# Reshaping a nanobody against a Bendigovirus minor tail protein

The target was a minor tail protein from an unclassified Bendigovirus, possibly a single domain of it: MTTTIRDAHAIRTALMNAYKPEINALKEALSARQAEGTEWTVTLELVAHGPAHSGVWDSHIQAKADNGEYIWFGNTMDGDLATSASDETGWIAAWYADDGECQLFTDPGSAYDTITKALDALV

The starting binder was a 117-residue nanobody: QVQLVESGGGLVQSGDSLRLSCTASGRGFDLYTIGWYRQAPGKRRELVADIKRNGSTNYADSVKGRFTISRDNTKDTVYLQMNSLKPEDTAVYYCNAFSPDEHRFYWGKGTQVTVSS

In silico complex, binder last:
């Protein structure tokens, strides 16, 4: 996002549009897992980064299971979503228990070329 | 948030030892998994070693038996002791921290290690 966009709603909308193919691919991959009795909700999450007045935001794609466990996905070395092609380093992911404890994460040095490959790497 | 500062890099001869340090600023250092990655020119950044909050360690096969990672939570510092250095260890070495609470990876700016034959 540019420094001229500080509205969280506008940032979220722009990122949802940019990552629609990845969000749809993730929804489709997780839909097959719903045959196992688990429902998944895919959202774009936006978190304030840095000092309160900076207007800088981190972003992730999140898949949340109905049991409260969730997975975060990002495609930069920092684990957030790239806002330009030069920041893309491949997909990484982290799996969290319902209490927020991280159970497993993919190695950021071994990032994957698709979000669904990052999902599969968590098994 | 955390800032990571690496130090201890330099030019050494094959067979020498070198000790890298990574000092973190910010609260919750003891909650992070801290790792060392390296990147040679034209190559992908690769994991060298990491150390989890509980002290368990993991090493790349190419450095097992030669490198040792350790952490000192009282100084917010992680060390990489590199013994029996080889020219193929030449790279920029980066410190990395994973913050589970922030869902975020942090990186240092790197320190150059050059091993001459």
């Amino acid at each position: 996002m540019t420094t001229t966009i500080r509205d969280a709603h506008a940032i979220r909308t722009a990122l949802m549009n940019a990552y629609k193919p990845e969000i749809n691919a993730l929804k489709e991959a997780l839909s097959a897992r719903q045959a196992e009795g688990t429902e998944w909700t895919v959202t774009l999450e936006l978190v304030a980064h840095g000092p309160a007045h900076s207007g800088v935001w981190d972003s992730h794609i999140q898949a949340k299971a109905d049991n409260g466990e969730y997975i975060w996905f990002g495609n930069t070395m920092d684990g957030d979503l790239a806002t330009s092609a030069s920041d893309e380093t491949g997909w990484i992911a982290a799996w969290y228990a319902d209490d927020g404890e991280c159970q497993l994460f993919t190695d950021p040095g071994s990032a994957y070329d698709t979000i669904t490959k990052a999902l599969d790497a968590l098994v | 948030q955390v800032q990571l500062v690496e130090s201890g890099g330099g030019l050494v001869q094959s067979g020498d030892s070198l000790r890298l340090s990574c000092t973190a600023s910010g609260r919750g250092f003891d909650l992070y998994t801290i790792g060392w990655y390296r990147q040679a020119p034209g190559k992908r950044r690769e994991l060298v070693a990491d150390i989890k909050r509980n002290g368990s360690t993991n090493y790349a096969d190419s450095v097992k038996g030669r490198f040792t990672i350790s952490r000192d939570n009282t100084k917010d510092t992680v060390y990489l002791q590199m013994n029996s250095l080889k020219p193929e260890d030449t790279a920029v070495y980066y410190c990395n921290a994973f913050s589970p609470d922030e869902h975020r990876f942090y990186w240092g700016k790197g320190t150059q290690v050059t091993v001459s034959s």

The site combined target strand residues, including D58, H60, W72, I92, Y96 and F105, with loops carrying H49, M77, D78, D107 and P108. The nanobody met it with CDR3 and framework residues Y37, R44, R45 and W107. Numbering is sequential along each chain, and both chains have an F105.

All structures and binding changes here were predicted by computation, not observed. Each round made several swaps in the parent sequence, the best nanobody up to that point.

## CDR3 against the target's strands and loops

Round 1, S99D/H103L/F105Q, was predicted to be very harmful. Binder S99 had no steady contact, but H103 had hydrogen-bonded to target H60 and Y70, and F105 had nestled among target D78, I92, F105 and P108. No reliable pose emerged, perhaps because polar glutamine suited that largely nonpolar patch poorly.

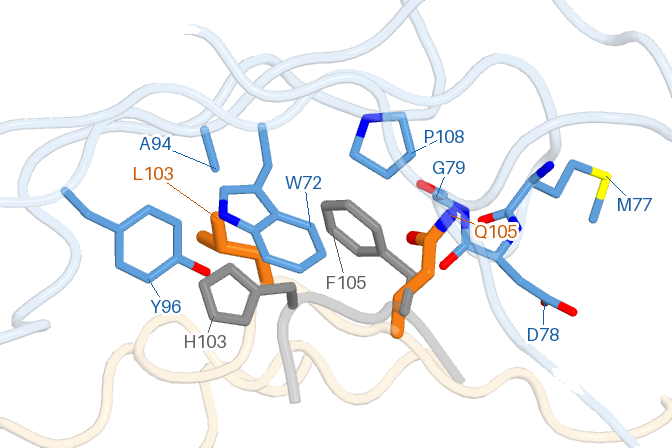
F105Q and H103L overlaid on the parent's pose near target W72, D78 and P108, with old side chains gray, new ones orange and target residues blue. In every panel, a dashed line is a polar contact in that particular model; the text follows the consensus of the predictions, so the two can differ.

With R53K/P100L/R104T in round 2, predicted binding was far weaker, and the nanobody could not be placed confidently. Binder R53 had no lasting contact, while P100 had bonded through its backbone to target Y96. Threonine could not reproduce R104's salt bridges to target D58, D78 and D80, although the blame could not be divided.

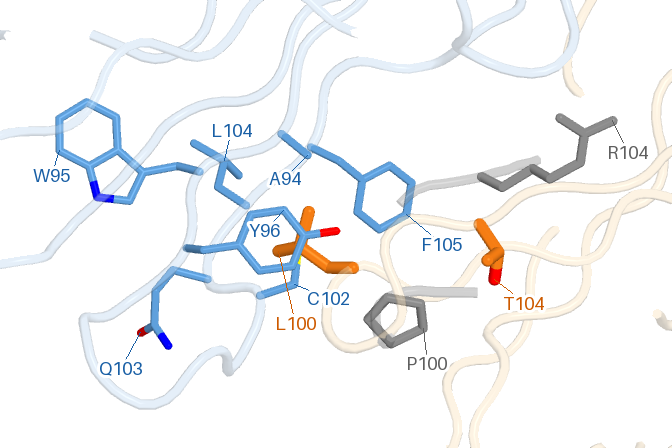
R104T and P100L overlaid on the parent's pose near target Y96, C102 and F105.

Round 3 tried R53E/F98S/F105M and was far inferior by the score, again without a dependable pose. Binder F98 had rested on target C102 and F105, so removing its ring along with binder F105's plausibly stripped away too much nonpolar packing.

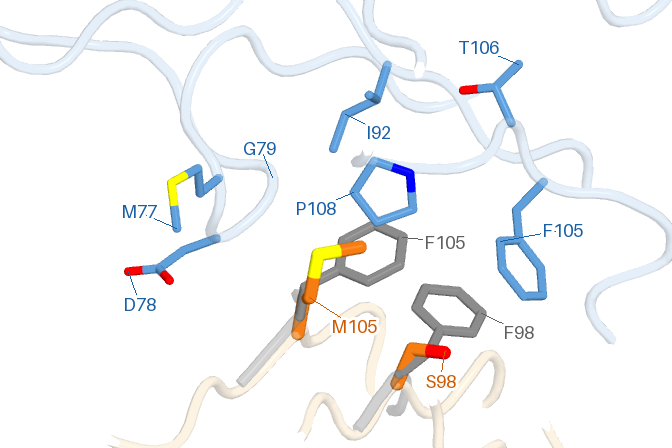
F105M and F98S overlaid on the parent's pose near target D78, I92 and F105.

F98I/H103S/R104K, in round 4, was predicted to bind much worse and left the pose uncertain. Isoleucine stayed hydrophobic and lysine stayed positive, but neither kept the original shape, and serine was probably too short for binder H103's contacts with target Y70, W72 and Y96.

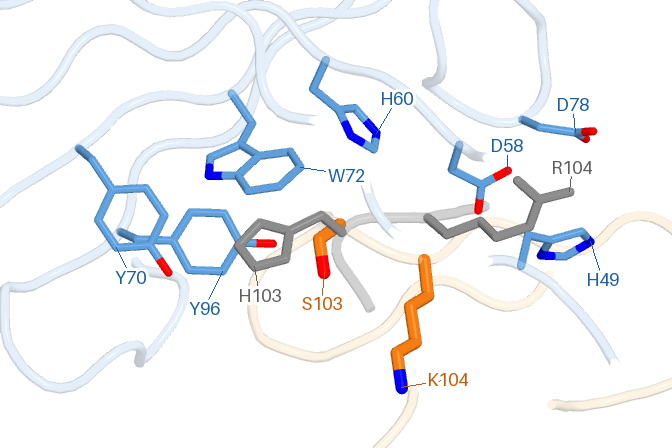
H103S and R104K overlaid on the parent's pose near target D58, W72 and D78.

In round 5, T33S/F98N/F105R was predicted to be severely harmful, with no trustworthy complex. Binder T33 had made no steady contact, so the likelier cause was putting polar or charged groups where two rings had lain against target F105.

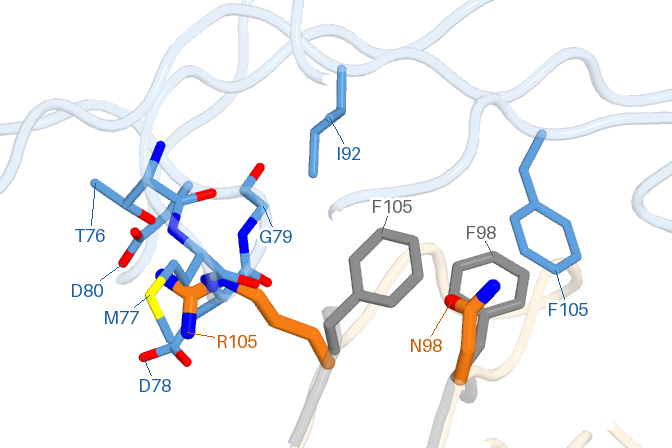
F105R and F98N overlaid on the parent's pose near target D78, I92 and F105.

## The target's W72 face and neighboring aspartates

Round 6, T33V/P100A/H103Y, was predicted to be harmless but no real gain, and was not kept. Binder V33 reached target F105, and A100 retained the backbone bond to target Y96. Y103 gave up histidine's bonds to target H60 and Y70, instead lying against H60, W72, F73 and A94 and bonding to the backbones of W72 and I92. Gains and losses may have cancelled.

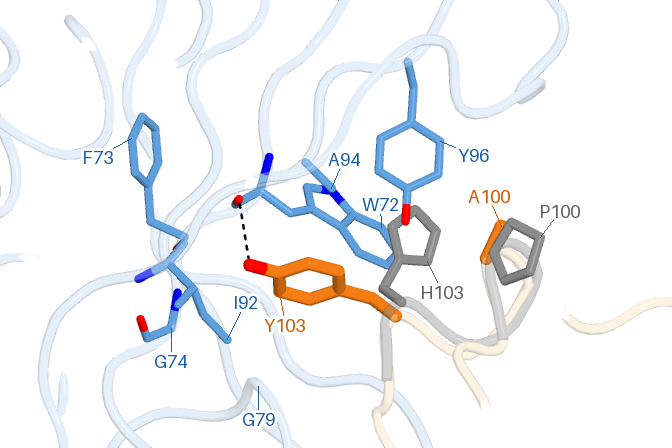
H103Y and P100A near target W72, I92, A94 and Y96.

H103M/R104H, in round 7, was predicted to bind better and became the parent sequence. Binder M103 kept its backbone bond to target H60 and spread over H60, W72, F73, I92, A93 and A94, a surface suited to a flexible, nonpolar chain. Binder H104 lost the salt bridges but hydrogen-bonded to target D58 and stayed against H49 and D78. Those bridges were therefore dispensable here, though neither swap could claim the gain alone.

Elsewhere, binder E102 gained a backbone bond to target H60 and binder L47 met target D107. Binder Y37 traded its bond to D107 for packing, and binder R44 lost its bond to target A111.

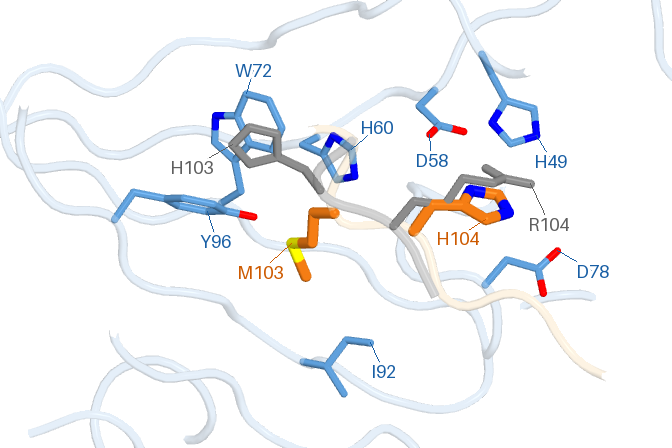
H103M and R104H near target H49, D58, H60, W72 and I92.

## CDR2 and the strands around target Y96 and F105

Round 8 introduced K52R/N58K/P100E, and predicted binding was stronger, so all three were carried forward. Binder positions 52 and 58 had lacked steady contacts; now R52 leaned on target F105 and K58 grazed target D107. Binder E100 kept the backbone bond to target Y96 and touched C102, which binder F98 relinquished. Arginine's flat, charged end pairs well with aromatic rings and may have contributed.

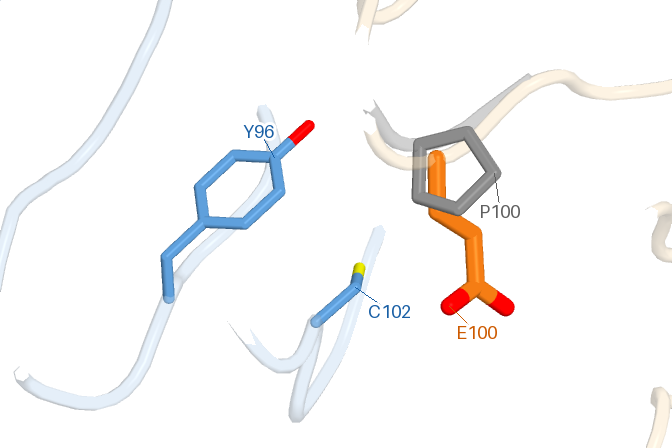
P100E near target Y96 and C102.

R52P/K58Y, in round 9, was much inferior by the score and gave no convincing pose. It removed the positive side chains beside target F105 and D107, and proline may also have distorted CDR2.

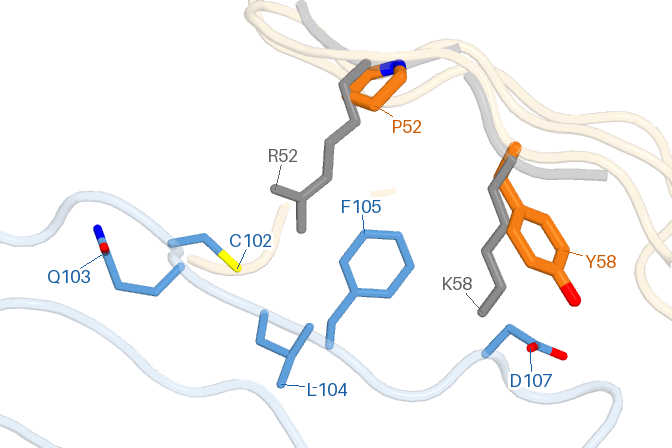
R52P and K58Y overlaid on the parent's pose near target F105 and D107.

For R52T/E100L/H104N in round 10, predicted binding was far weaker and the placement unreliable. Binder R52's contact with target F105, E100's with C102, and H104's with H49, D58 and D78 were all at stake. The shorter threonine and asparagine may have fallen short of their partners.

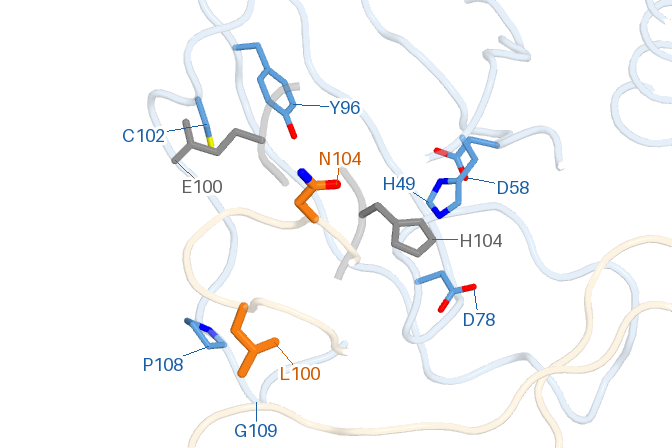
H104N and E100L near target H49, D58, D78, Y96 and C102.

## The edge at target V47 and H49

Round 11, T33V/D101E/E102I, was predicted to be helpful and gave the next parent sequence. Binder E102 had held a negative charge close to target D58. Isoleucine removed that likely repulsion and settled against target V47 and H49, keeping the backbone bond to H60. Binder V33 firmed up a glancing contact with target F105, while E101, like aspartate, only brushed target W72. I102 offered the clearest explanation but was never tested alone.

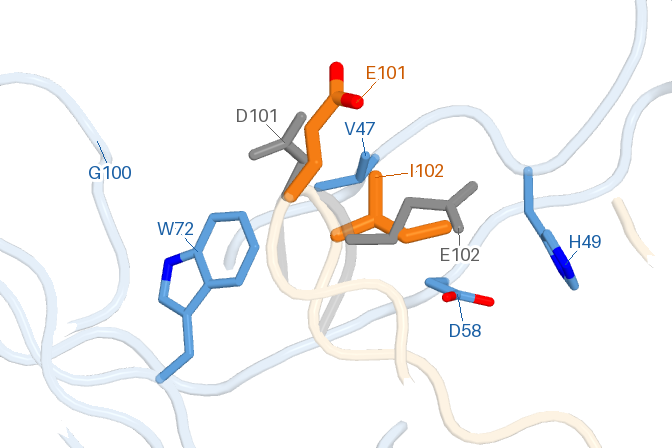
E102I and D101E near target V47, H49, D58 and W72.

F98Y/E100Y/I102N, in round 12, was predicted to bind far worse, with no secure pose. It put a polar group where binder I102 had covered target V47, added a hydroxyl to the ring touching target F105, and placed a bulky side chain beside target C102. Any of these could have mattered.

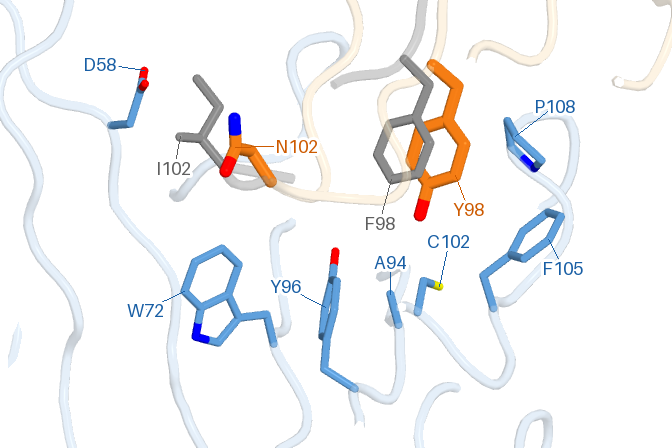
I102N and F98Y near target D58, W72, Y96 and F105.

## The pocket between target D78, I92 and P108

In round 13, R52M/E101G/F105L was predicted to be strongly harmful. Binder L105 kept the backbone bond to target D78 and touched M77 and P108, but no longer reached G79, I92 or F105. Binder M52 also lost target F105, while G101 only skimmed target W72 and Y96. Binder M103 slipped off target I92, Y106 lost its packing on target H49, and D50 came near the like charge of target D107. Leucine apparently underfilled the pocket.

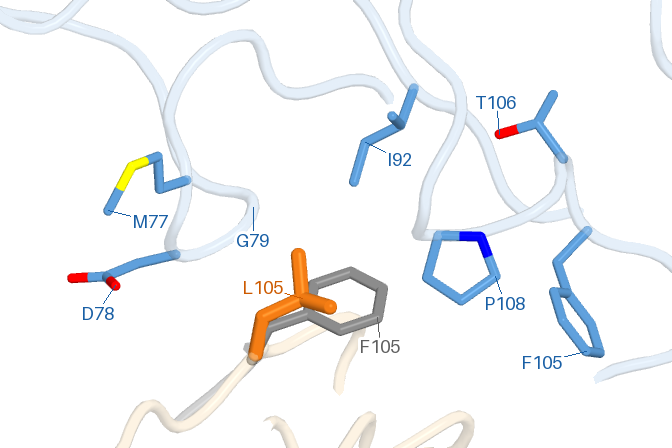
F105L near target D78, G79, I92, F105 and P108.

Round 14, H104N/F105Y/Y106R, was far inferior by the score and yielded no credible complex. It replaced both binder residues lying against target H49, including Y106, which had hydrogen-bonded to it. Tyrosine preserved a ring at binder position 105, but its hydroxyl may not have fitted.

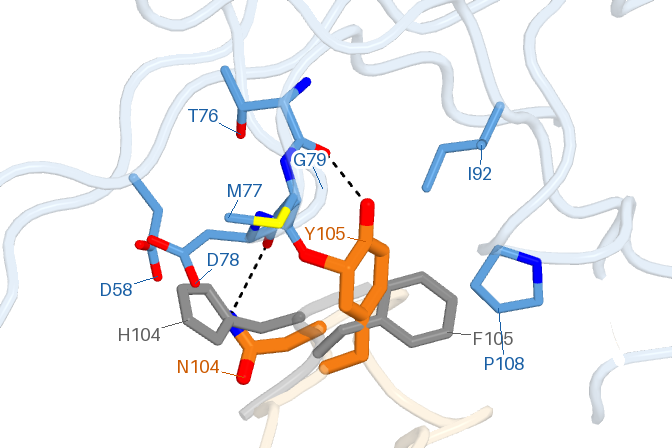
F105Y and H104N near target D58, D78, I92 and P108.

With D50A/F105L/Y106W in round 15, predicted binding was again much weaker. Binder A50 lost a faint contact with target F105, and W106 merely grazed target H49, without tyrosine's hydrogen bond. As in round 13, binder L105 kept its backbone bond but lost target G79, I92 and F105, and binder M103 left I92. That repetition pointed toward leucine without isolating it.

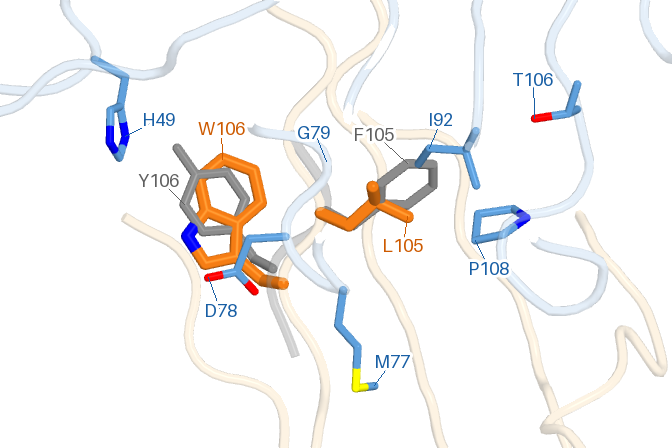
F105L and Y106W near target H49, D78, I92 and P108.

Round 16, D50R/R52Y/F105G, was predicted to bind far worse, and its pose was unresolved. Glycine left no side chain to fill the pocket, while the other swaps changed two binder residues bordering target F105.

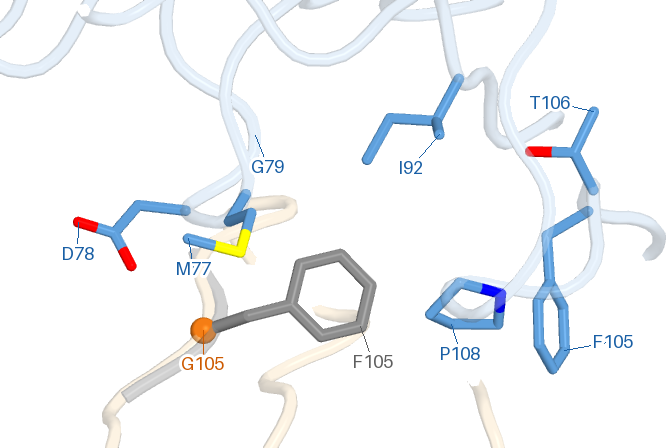
F105G overlaid on the parent's pose near target D78, I92, F105 and P108.

## What this target wants from a binder

The best design was the round 11 sequence, predicted to bind far better than the start, with a confidently modelled interface: QVQLVESGGGLVQSGDSLRLSCTASGRGFDLYVIGWYRQAPGKRRELVADIRRNGSTKYADSVKGRFTISRDNTKDTVYLQMNSLKPEDTAVYYCNAFSEEIMHFYWGKGTQVTVSS

It carried T33V/K52R/N58K/P100E/D101E/E102I/H103M/R104H.

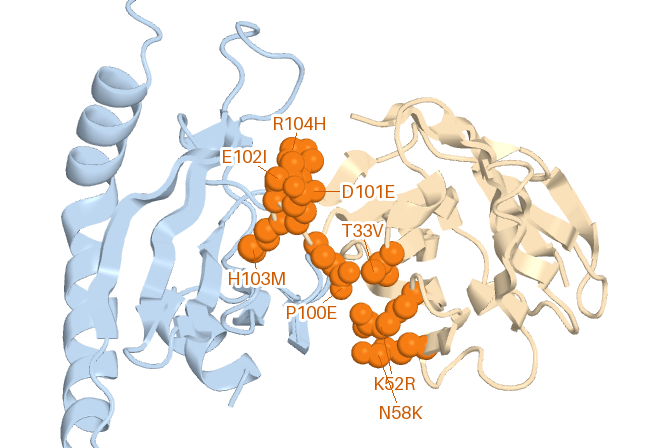
The whole final complex, target pale blue and binder pale orange, with side chains that differ from the start as orange spheres.

The predictions favored a CDR3 anchored by backbone hydrogen bonds to target Y96, H60 and D78, with closely fitted side chains between them. In the binder, that meant nonpolar isoleucine at 102 against target V47 and H49, flexible methionine at 103 across target W72 to A94, histidine at 104 bonding to target D58, and tyrosine at 106 bonding to target H49. Binder F105 filled the pocket, while binder V33, R52 and F98 gathered around target F105 and E100 touched target C102. Framework Y37, R45, L47 and W107 covered target M77, D107 and P108.

The predictions argued against an acid at binder position 102 beside target D58, and against replacing binder F98 or F105. Every variant lacking either ring in its original form fared far worse, even with tyrosine, though always alongside other swaps. Overall, the models favored shape and packing here over simply matching the target's aspartates with positive charge.